Scientist: The target is a RelE/ParE family toxin from Eubacteriales, the toxin half of a bacterial toxin-antitoxin system; the sequence may be only one domain of it. Target sequence: MYDISFFKDKNGKSPVLEYINKLEEKSSNDKRARVKLDKINKSFQLLREKGTTIGAPIIRNLEKNIYKIRVLDSRFFFLREGNTFVMISHFIKNTQKTPEKEKNIARKRWREFYDNISDK
The binder is a 69-residue minibinder. Starting sequence: DEEEEEEEFIRRLLGVYREPSDDDDEEKYYVVWSSGEIITLDGDELVALFLNNLSVSQIIKLAEMVNSQ

Computed backbone of the complex, before any changes:
């Protein structure tokens, strides 16, 4: 069984948690937000139980230890560090292909994550 | 018990087949039902089918089927 954690910037803010908190705030008054939050929770449980070996169409490897998980129209980039998946970015997909901008955000946060733990 | 009921849903599904593509984001899937019905889905539609209709354990089993082809 795997663990899920969330990337936090140097101010302690997590972009992925900010998105999820927005959905939670909306879920009492918006059925679409409620359904999406439920499917995000289900998808995170898939990761906890099976990890990245669950594969297509749900999970794809971007490069190195960076992965993407599809949840309805949402995409989450995450990295694998041992037995932990660290959620690093989120975006809403409105085209078939992942925008290069979103890949670059994930790469930047991947580097920030490792810079923070290396301390050097 | 819950898994037994959801295993029945999987048994009505003969298979899910992946059509090869040069672009992983543009792959297509064929869902074949025991009724003989075949539907074509893209990756987003297949994920929506999984998340909206299946339990975690059912999704894991179907994903294993798709990726063992």
């Amino acid at each position: 069984m795997y663990d899920i954690s969330f990337f936090k910037d140097k101010n302690g803010k997590s972009p992925v948690l900010e998105y999820i908190n927005k959905l939670e705030e909306k879920s009492s008054n918006d059925k679409r937000a409620r359904v999406k939050l439920d499917k995000i929770n289900k998808s995170f449980q898939l990761l906890r139980e099976k990890g990245t070996t669950i594969g297509a169409p749900i999970i794809r490897n971007l490069e190195k230890n960076i992965y993407k998980i599809r949840v309805l129209d949402s995409r989450f980039f995450f990295l694998r560090e041992g037995n932990t998946f660290v959620m690093i970015s989120h975006f809403i997909k409105n085209t078939q292909k992942t925008p290069e901008k979103e890949k670059n955000i994930a790469r930047k946060r991947w580097r920030e994550f490792y810079d923070n733990i290396s301390d050097k | 018990d819950e898994e037994e009921e959801e295993e029945e849903f999987i048994r009505r599904l003969l298979g899910v087949y992946r059509e090869p593509s040069d672009d992983d984001d543009e792959e297509k899937y064929y869902v074949v039902w025991s009724s003989g019905e075949i539907i074509t889905l893209d990756g987003d539609e297949l994920v929506a089918l999984f998340l909206n209709n299946l339990s975690v354990s059912q999704i894991i089993k179907l994903a294993e089927m798709v990726n063992s082809q």
How does this starting design sit on the target?

Colleague: One caution first: every structure and outcome we discuss is computed, not measured, so whether any of these designs really binds is unknown. In the model, an acidic loop of the binder faces basic residues of the target. Binder Asp23 forms a salt bridge with target Lys97, Asp24 and Glu27 with Arg60, and Asp25 with Lys68 and Arg70. Next to the loop, on strand 2, binder Tyr29 packs on Pro57 and hydrogen-bonds to Arg60. Helix 2 of the binder brings Asp44 to Arg70 and Arg75, Val47 to Pro57, Ile58 and Arg70, and Leu51 to Lys39, Lys42 and Val71. Helix 3 lays Val56, Ile59 and Ile60 along Gln45, Leu46 and Lys50, with Glu64 paired to Lys50 and Asn67 reaching the loop at Gly55. This design is the first reference.

Scientist: Round one pairs E27W, in the acidic loop, with L51Q, on helix 2. Is this variant likely to gain or lose affinity?

Colleague: Likely to lose it, and the predicted loss is large. In the reference, Glu27 pairs with target Arg60, while Leu51 packs on Lys39, Lys42 and Val71 and hydrogen-bonds to both lysines through its backbone. With both swaps, the model settles on no reliable placement, so there are no new contacts to read. A plausible reason is that tryptophan has no charge to offer Arg60 and glutamine is a more polar neighbor for Val71, but the two effects can't be separated. The reference stays.

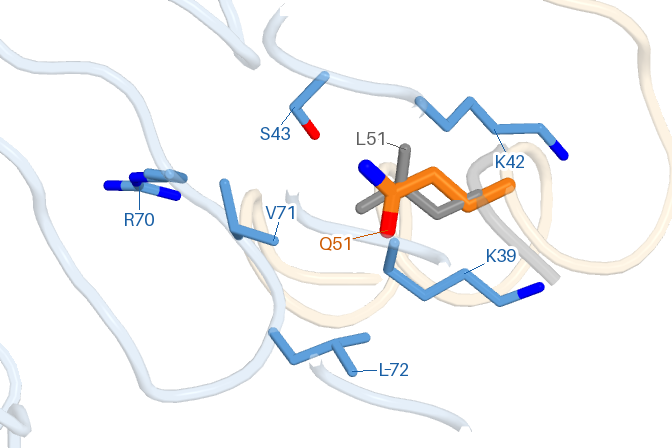
Close-up of L51Q laid onto the earlier design's pose, with the old side chain in gray, the new one in orange and target residues, including Lys39, Lys42 and Val71, in blue. These views use one predicted model apiece and draw its polar contacts as dashes; the text counts only contacts that most of the models share.

Scientist: Next is V66W, near the end of helix 3. Is it a weaker or stronger partner for the target?

Colleague: Weaker, by the prediction. Val66 only grazes target Ala56, and Trp66 does little more, brushing Ala56 and Pro57. Elsewhere, binder Asp25 picks up packing on Gln96, but neighboring Asn67 loses its packing on Gly55. Perhaps the bulky ring crowds this edge without finding a surface to rest on. The reference is unchanged.

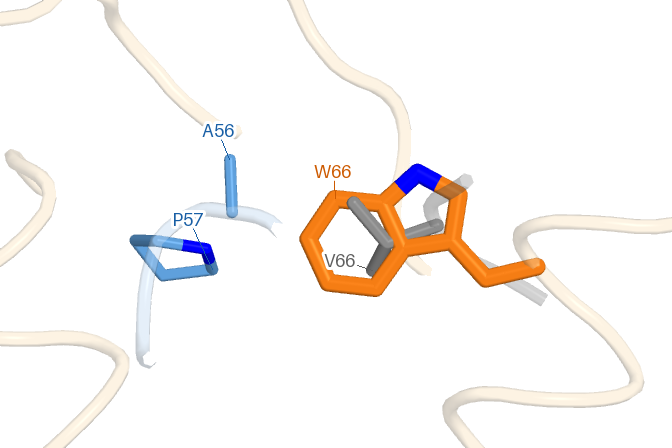
Close-up of V66W near target residues Ala56 and Pro57.

Scientist: Now D24E in the loop together with Y29Q on strand 2. Would that disrupt binding?

Colleague: Yes, the model expects binding to suffer. Glu24 keeps its backbone hydrogen bond to target Arg60 and its packing there, but the salt bridge is gone. Tyr29 had packed on Pro57 and hydrogen-bonded to Arg60; Gln29 holds nothing steadily. Asn67 also loses Gly55. Glutamine lacks the aromatic ring that rested on the proline, which may matter, though this round can't say which swap costs more. We keep the reference.

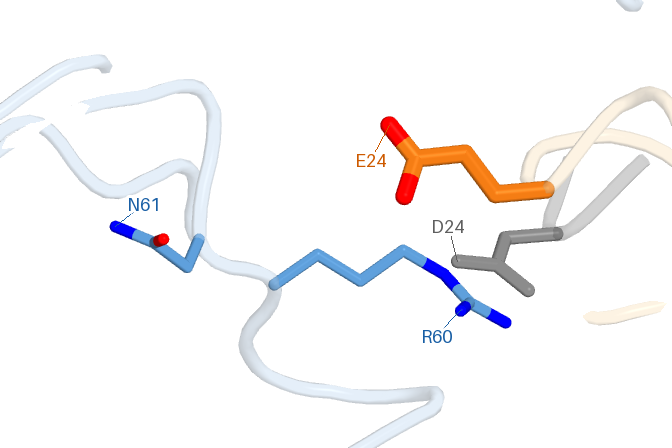
Close-up of D24E near target residues Arg60 and Asn61.

Scientist: Then D42K, in the loop just before helix 2, with V66E on helix 3. Briefly, what happens to binding?

Colleague: The pair impairs it, by prediction. Position 42 hardly changes: aspartate and lysine both touch target Gln96 only lightly. Glu66 loses the slight contact Val66 had with Ala56. Further off, Asp24 drops its backbone hydrogen bond to Arg60, and Asn67 loses both its hydrogen bond to the Ile54 backbone and its packing on Gly55. Both swaps change charge, and the contacts don't show which one is responsible. The reference carries on.

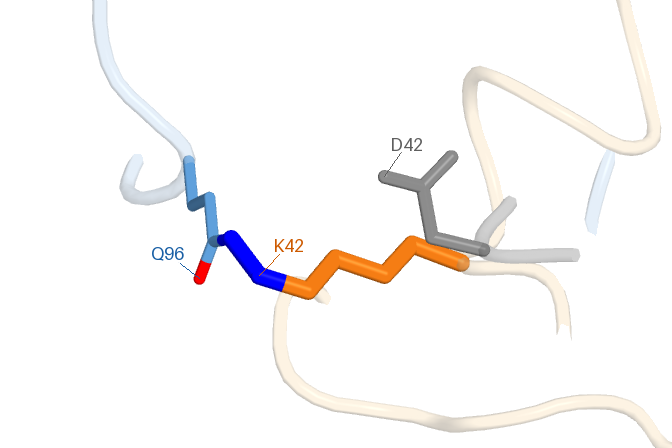
Close-up of D42K near target residue Gln96.

Scientist: What is the impact of R18T, on strand 1, on binding strength?

Colleague: Predicted binding strength decreases. Arg18 makes only slight contact with target Ala56, and Thr18 makes none that lasts. Around it, Glu27 gains a salt bridge with Arg70, while Asp24 loses the one with Arg60 and Asn67 loses its packing on Gly55. The small direct contact doesn't obviously explain the decline; the shifts nearby may contribute. No change to the reference.

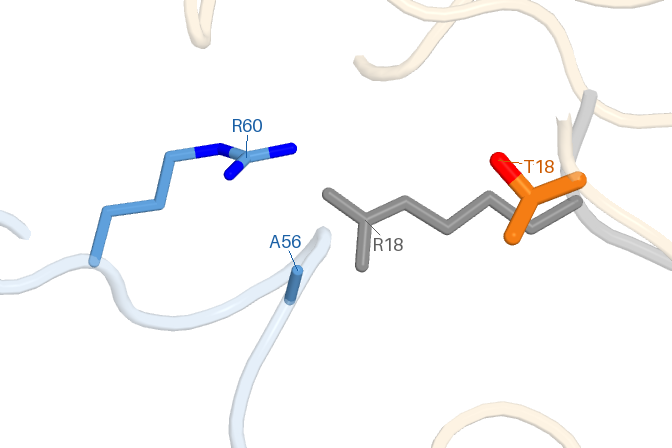
Close-up of R18T near target residues Ala56 and Arg60.

Scientist: Back to the acidic loop, with D24N alone. Should I expect a boost?

Colleague: No, expect roughly no change, according to the model. Asn24 keeps the backbone hydrogen bond to target Arg60 and the packing on it, but being neutral it can't form Asp24's salt bridge. Tyr29 also loses its hydrogen bond to Arg60. The similar size of the two side chains may help the loop keep its place. The swap isn't adopted.

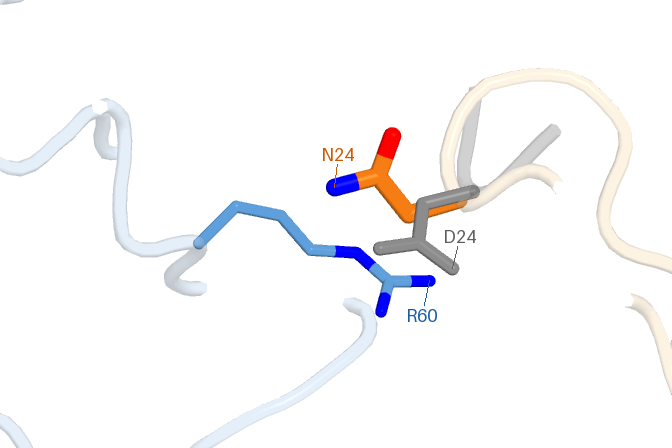
Close-up of D24N near target residue Arg60.

Scientist: This round has D24E with D42Q. Does the variant gain or lose affinity?

Colleague: Likely neither; predicted affinity about holds. Glu24 keeps everything Asp24 had with target Arg60: the backbone hydrogen bond, the packing and the salt bridge. Gln42 touches Gln96 as lightly as Asp42 did. Keeping the negative charge at 24 fits the steady result, and losing the one at 42 seems to cost little in this pairing. The reference remains.

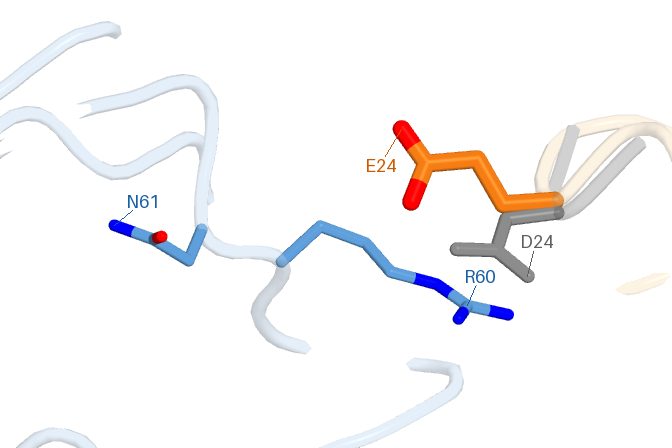
Close-up of D24E near target residues Arg60 and Asn61.

Scientist: And D24E on its own, weaker or stronger?

Colleague: Apparently neither; the prediction is about level. Here Glu24 still packs on target Arg60, but its salt bridge goes to Lys68 instead. Its backbone hydrogen bond disappears, as do Asp25's bridge to Lys68 and Tyr29's hydrogen bond to Arg60. One acid may simply be standing in for another among several basic residues. It also makes Y29Q the likelier culprit in the earlier round that joined it to D24E. The reference is still the starting design.

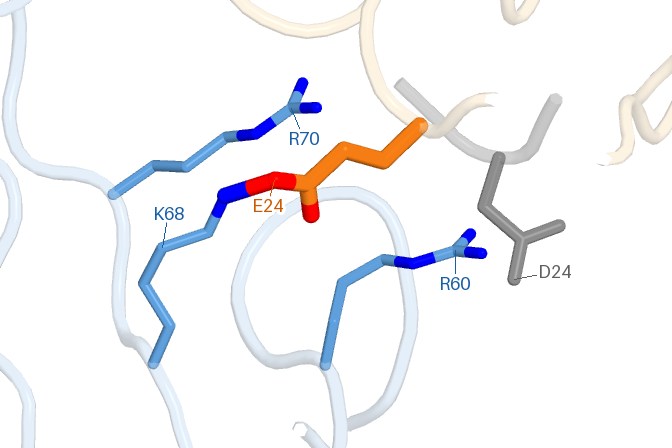
Close-up of D24E near target residues Arg60, Lys68 and Arg70.

Scientist: Now G43P, at the start of helix 2. Would it disrupt binding?

Colleague: No, the model says it enhances binding. Gly43 just grazes target Pro57 and Arg70, whereas Pro43 packs on Arg70. Asp24 trades its backbone hydrogen bond and salt bridge at Arg60 for salt bridges with Lys68 and Arg70, and Tyr29 gives up its hydrogen bond to Arg60. Proline offers more nonpolar surface than glycine and is more rigid, which may steady this turn into the helix. G43P is carried forward, so the reference now has Pro43.

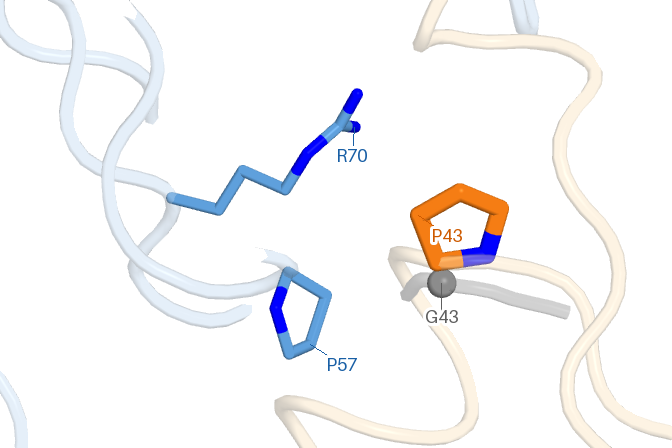
Close-up of G43P near target residues Pro57 and Arg70.

Scientist: On that new reference, D23T, at the front of the acidic loop. Briefly, its effect?

Colleague: It impairs binding in the prediction. Asp23 holds a salt bridge with target Lys97, and Thr23 has no steady contact. Asp24 regains a bridge to Arg60 and Tyr29 its hydrogen bond there, yet the outcome is still worse. Threonine carries no charge to answer the lysine, which is the likely reason. The Pro43 design stays as the reference.

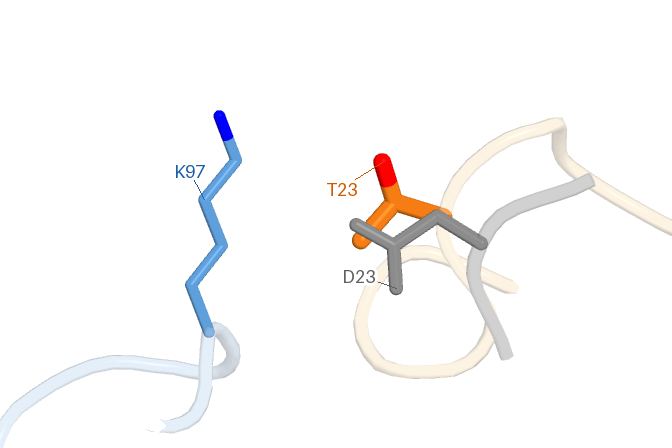
Close-up of D23T near target residue Lys97.

Scientist: A48K, in the middle of helix 2: what is its impact on binding strength?

Colleague: Predicted strength is essentially unaffected. Ala48 barely meets target Leu72, while Lys48 packs on it, and Asn67 adds packing on Ala56. The longer side chain has more to lay against the leucine, but that extra contact doesn't translate into a predicted gain. The swap is left out.

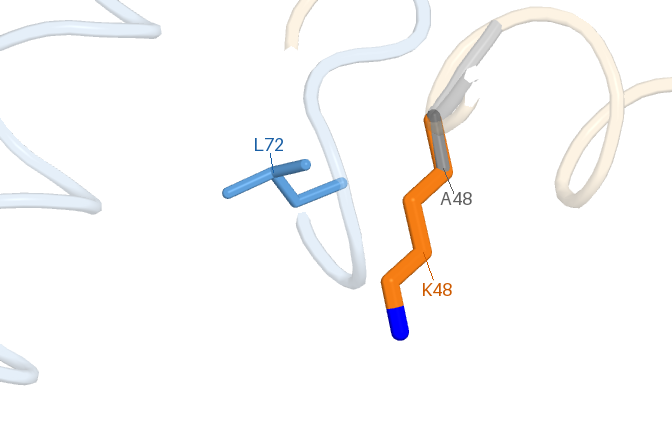
Close-up of A48K near target residue Leu72.

Scientist: Next, D25F in the loop plus V47L on helix 2. Should I expect a boost?

Colleague: No, expect a steep decline, by the model's reckoning. In the current reference, Asp25 forms salt bridges with target Lys68 and Arg70, packs on Lys97 and hydrogen-bonds to Thr98. Val47 packs on Pro57, Ile58 and Arg70. With both swaps, the predicted placement is no longer trustworthy. Phenylalanine can't answer those positive charges, so it is a reasonable suspect, but V47L isn't cleared. The reference holds.

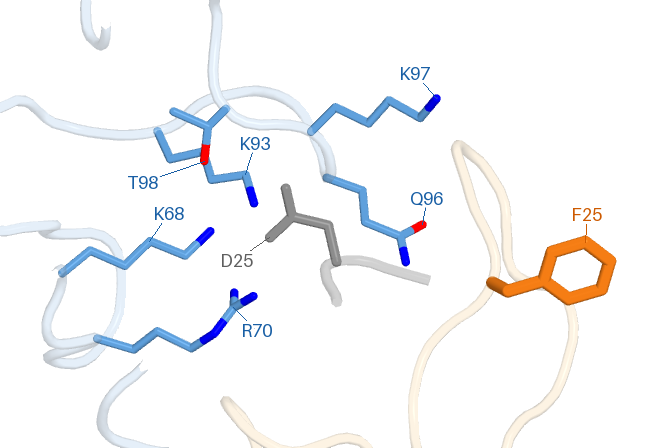
Close-up of D25F laid onto the earlier design's pose, near target residues including Lys68, Arg70, Lys97 and Thr98.

Scientist: Then D24K with D25G, neighbors in the same loop. Gain or loss of affinity?

Colleague: Likely a loss, and a large one as predicted. Asp24 bridges target Lys68 and Arg70 and packs on Arg60; Asp25 bridges the same Lys68 and Arg70 and also engages Lys97 and Thr98. The double variant gives no dependable pose. Lysine would set positive charge against positive charge, and glycine has no side chain to bridge with, though their shares can't be split. The reference is kept.

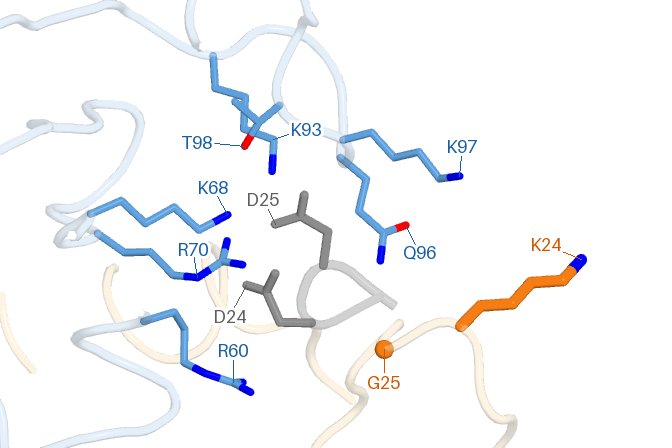
Close-up of D24K and D25G laid onto the earlier design's pose, near target residues including Arg60, Lys68, Arg70 and Lys97.

Scientist: E27M, a single swap at the end of that loop. Weaker or stronger?

Colleague: Much weaker, it appears from the prediction. Glu27's salt bridge with target Arg60 vanishes, and Met27 finds no steady contact. Asp24 loses its bridges to Lys68 and Arg70 too, and Arg18 no longer sits close to Arg60. Methionine has no charge to pair with the arginine, which probably weighs heavily, since nothing else is changed here. The reference doesn't move.

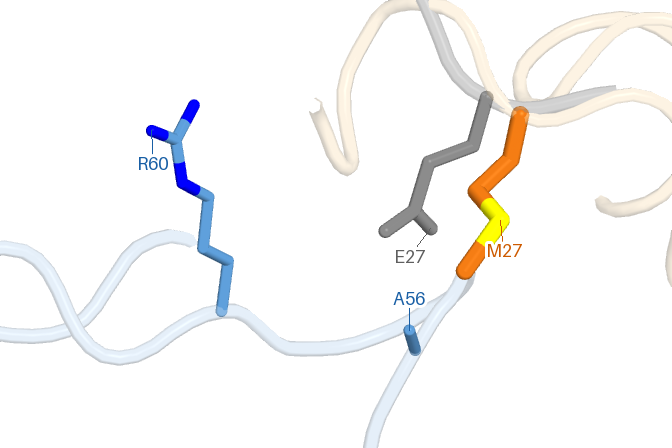
Close-up of E27M near target residues Ala56 and Arg60.

Scientist: Now E26D in the loop with Q58V on helix 3. Would these disrupt binding?

Colleague: No, binding is predicted to improve. Glu26 only skims target Gln96 and Lys97, while Asp26 forms a salt bridge with Lys97. Position 58 has no steady target contact either before or after. The new charge pairing is a natural explanation, but Q58V might act indirectly, and nothing here separates the two. Both swaps are carried forward alongside Pro43.

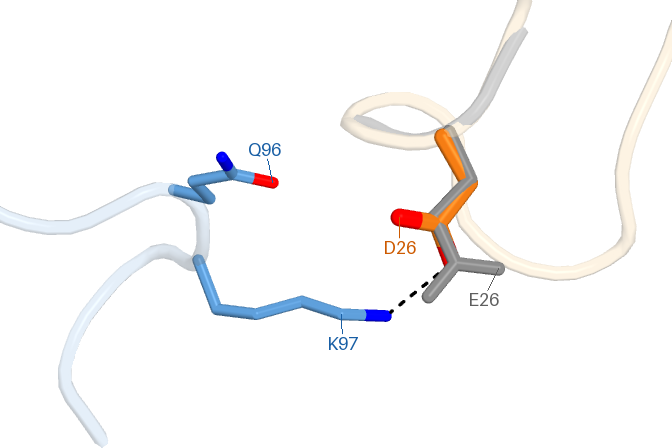
Close-up of E26D near target residues Gln96 and Lys97.

Scientist: With that as the reference, D25E plus A63L, on helix 3. Briefly?

Colleague: Together they impair binding, as modelled. Glu25 actually reaches more of the target, bridging Lys68, Arg70, Arg75 and Lys93, but loses the hydrogen bonds to Thr98. Leu63 packs on Ile54, as Ala63 does, and adds Ile58. Meanwhile Asp23 and Asp26 both lose their bridges to Lys97, and Leu51 loses Val71. The longer acid may disturb its neighbors, but A63L could share the blame. We stay with the reference.

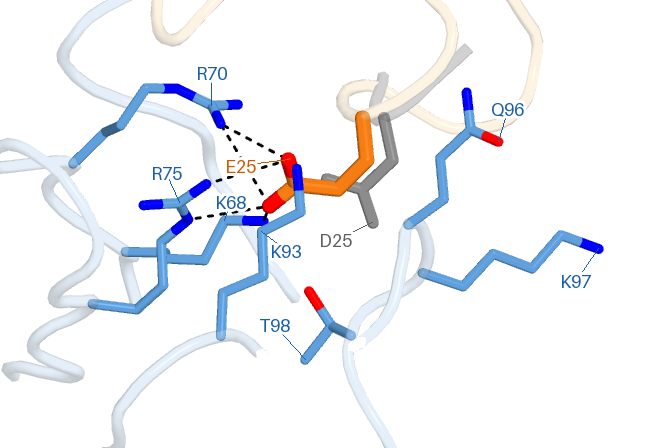
Close-up of D25E near target residues including Lys68, Arg70, Arg75, Lys93 and Lys97.

Scientist: A48K comes up again, this time on the updated reference. What is its impact?

Colleague: Predicted binding strength is again about unchanged. Lys48 packs on target Leu72 where Ala48 barely meets it, just as before. This surface seems to accept the longer side chain without rewarding it. The reference is kept as it is.

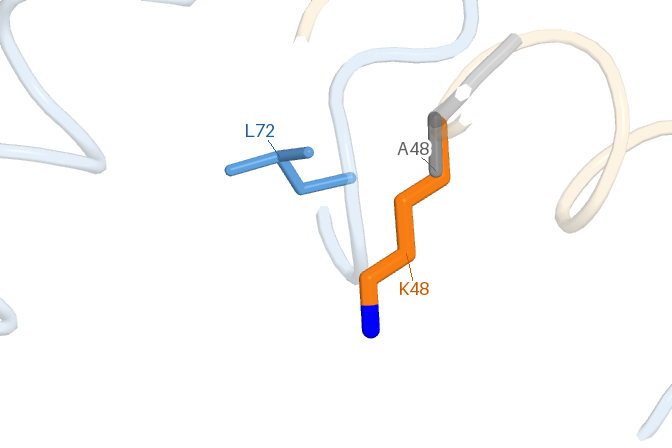
Close-up of A48K near target residue Leu72.

Scientist: So which design is the best overall, and how does it differ from the start?

Colleague: It is the reference with G43P, E26D and Q58V, predicted to be far better than the starting design. Final sequence: DEEEEEEEFIRRLLGVYREPSDDDDDEKYYVVWSSGEIITLDPDELVALFLNNLSVSVIIKLAEMVNSQ

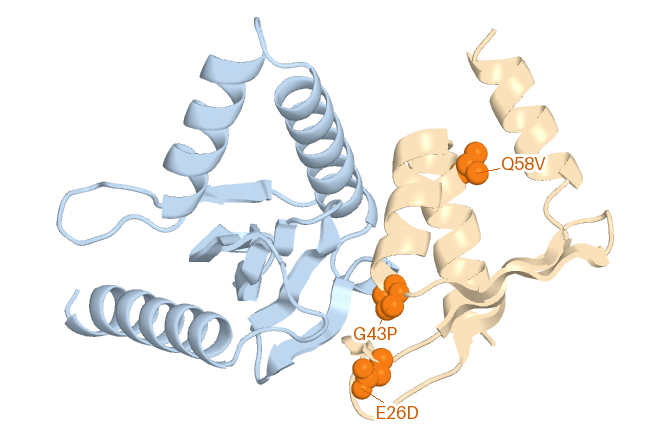
The whole final complex, target in pale blue and binder in pale orange, with the side chains that differ from the start shown as orange spheres.

Scientist: What does this target want from a binder?

Colleague: Above all, the predictions favor an acidic loop at binder positions 23 to 27, facing target Arg60, Lys68, Arg70 and Lys97. Glu27 has the clearest support, since methionine alone costs a great deal. Asp23 also looks worth keeping. Position 24 is more forgiving: asparagine and glutamate both roughly hold, while lysine appears only in a failed pair. Every change at 25 comes with a partner and scores worse, even glutamate, so aspartate is the cautious choice. Aspartate at 26 looks helpful, with Q58V's share unresolved.

Beside the loop, proline at 43 is favored on its own evidence. Tyr29 probably deserves its aromatic ring against Pro57. On helices 2 and 3, nonpolar side chains at 46, 47, 51, 56, 59 and 60 cover Pro57, Ile58, Val71, Leu46 and the neighboring residues, but that rests mostly on modelled contacts: 47 and 51 change only in pairs, and the others are never varied. The same goes for Asp44, Glu64 and Asn67, which offer polar or charged partners.

As for what to avoid: neutral or positive side chains where the loop's acids meet the basic patch, with asparagine at 24 the tolerated exception, and tryptophan at 66. Arg18 is better kept than cut to threonine, though the contacts don't say why. And more contact isn't always better, as A48K shows twice.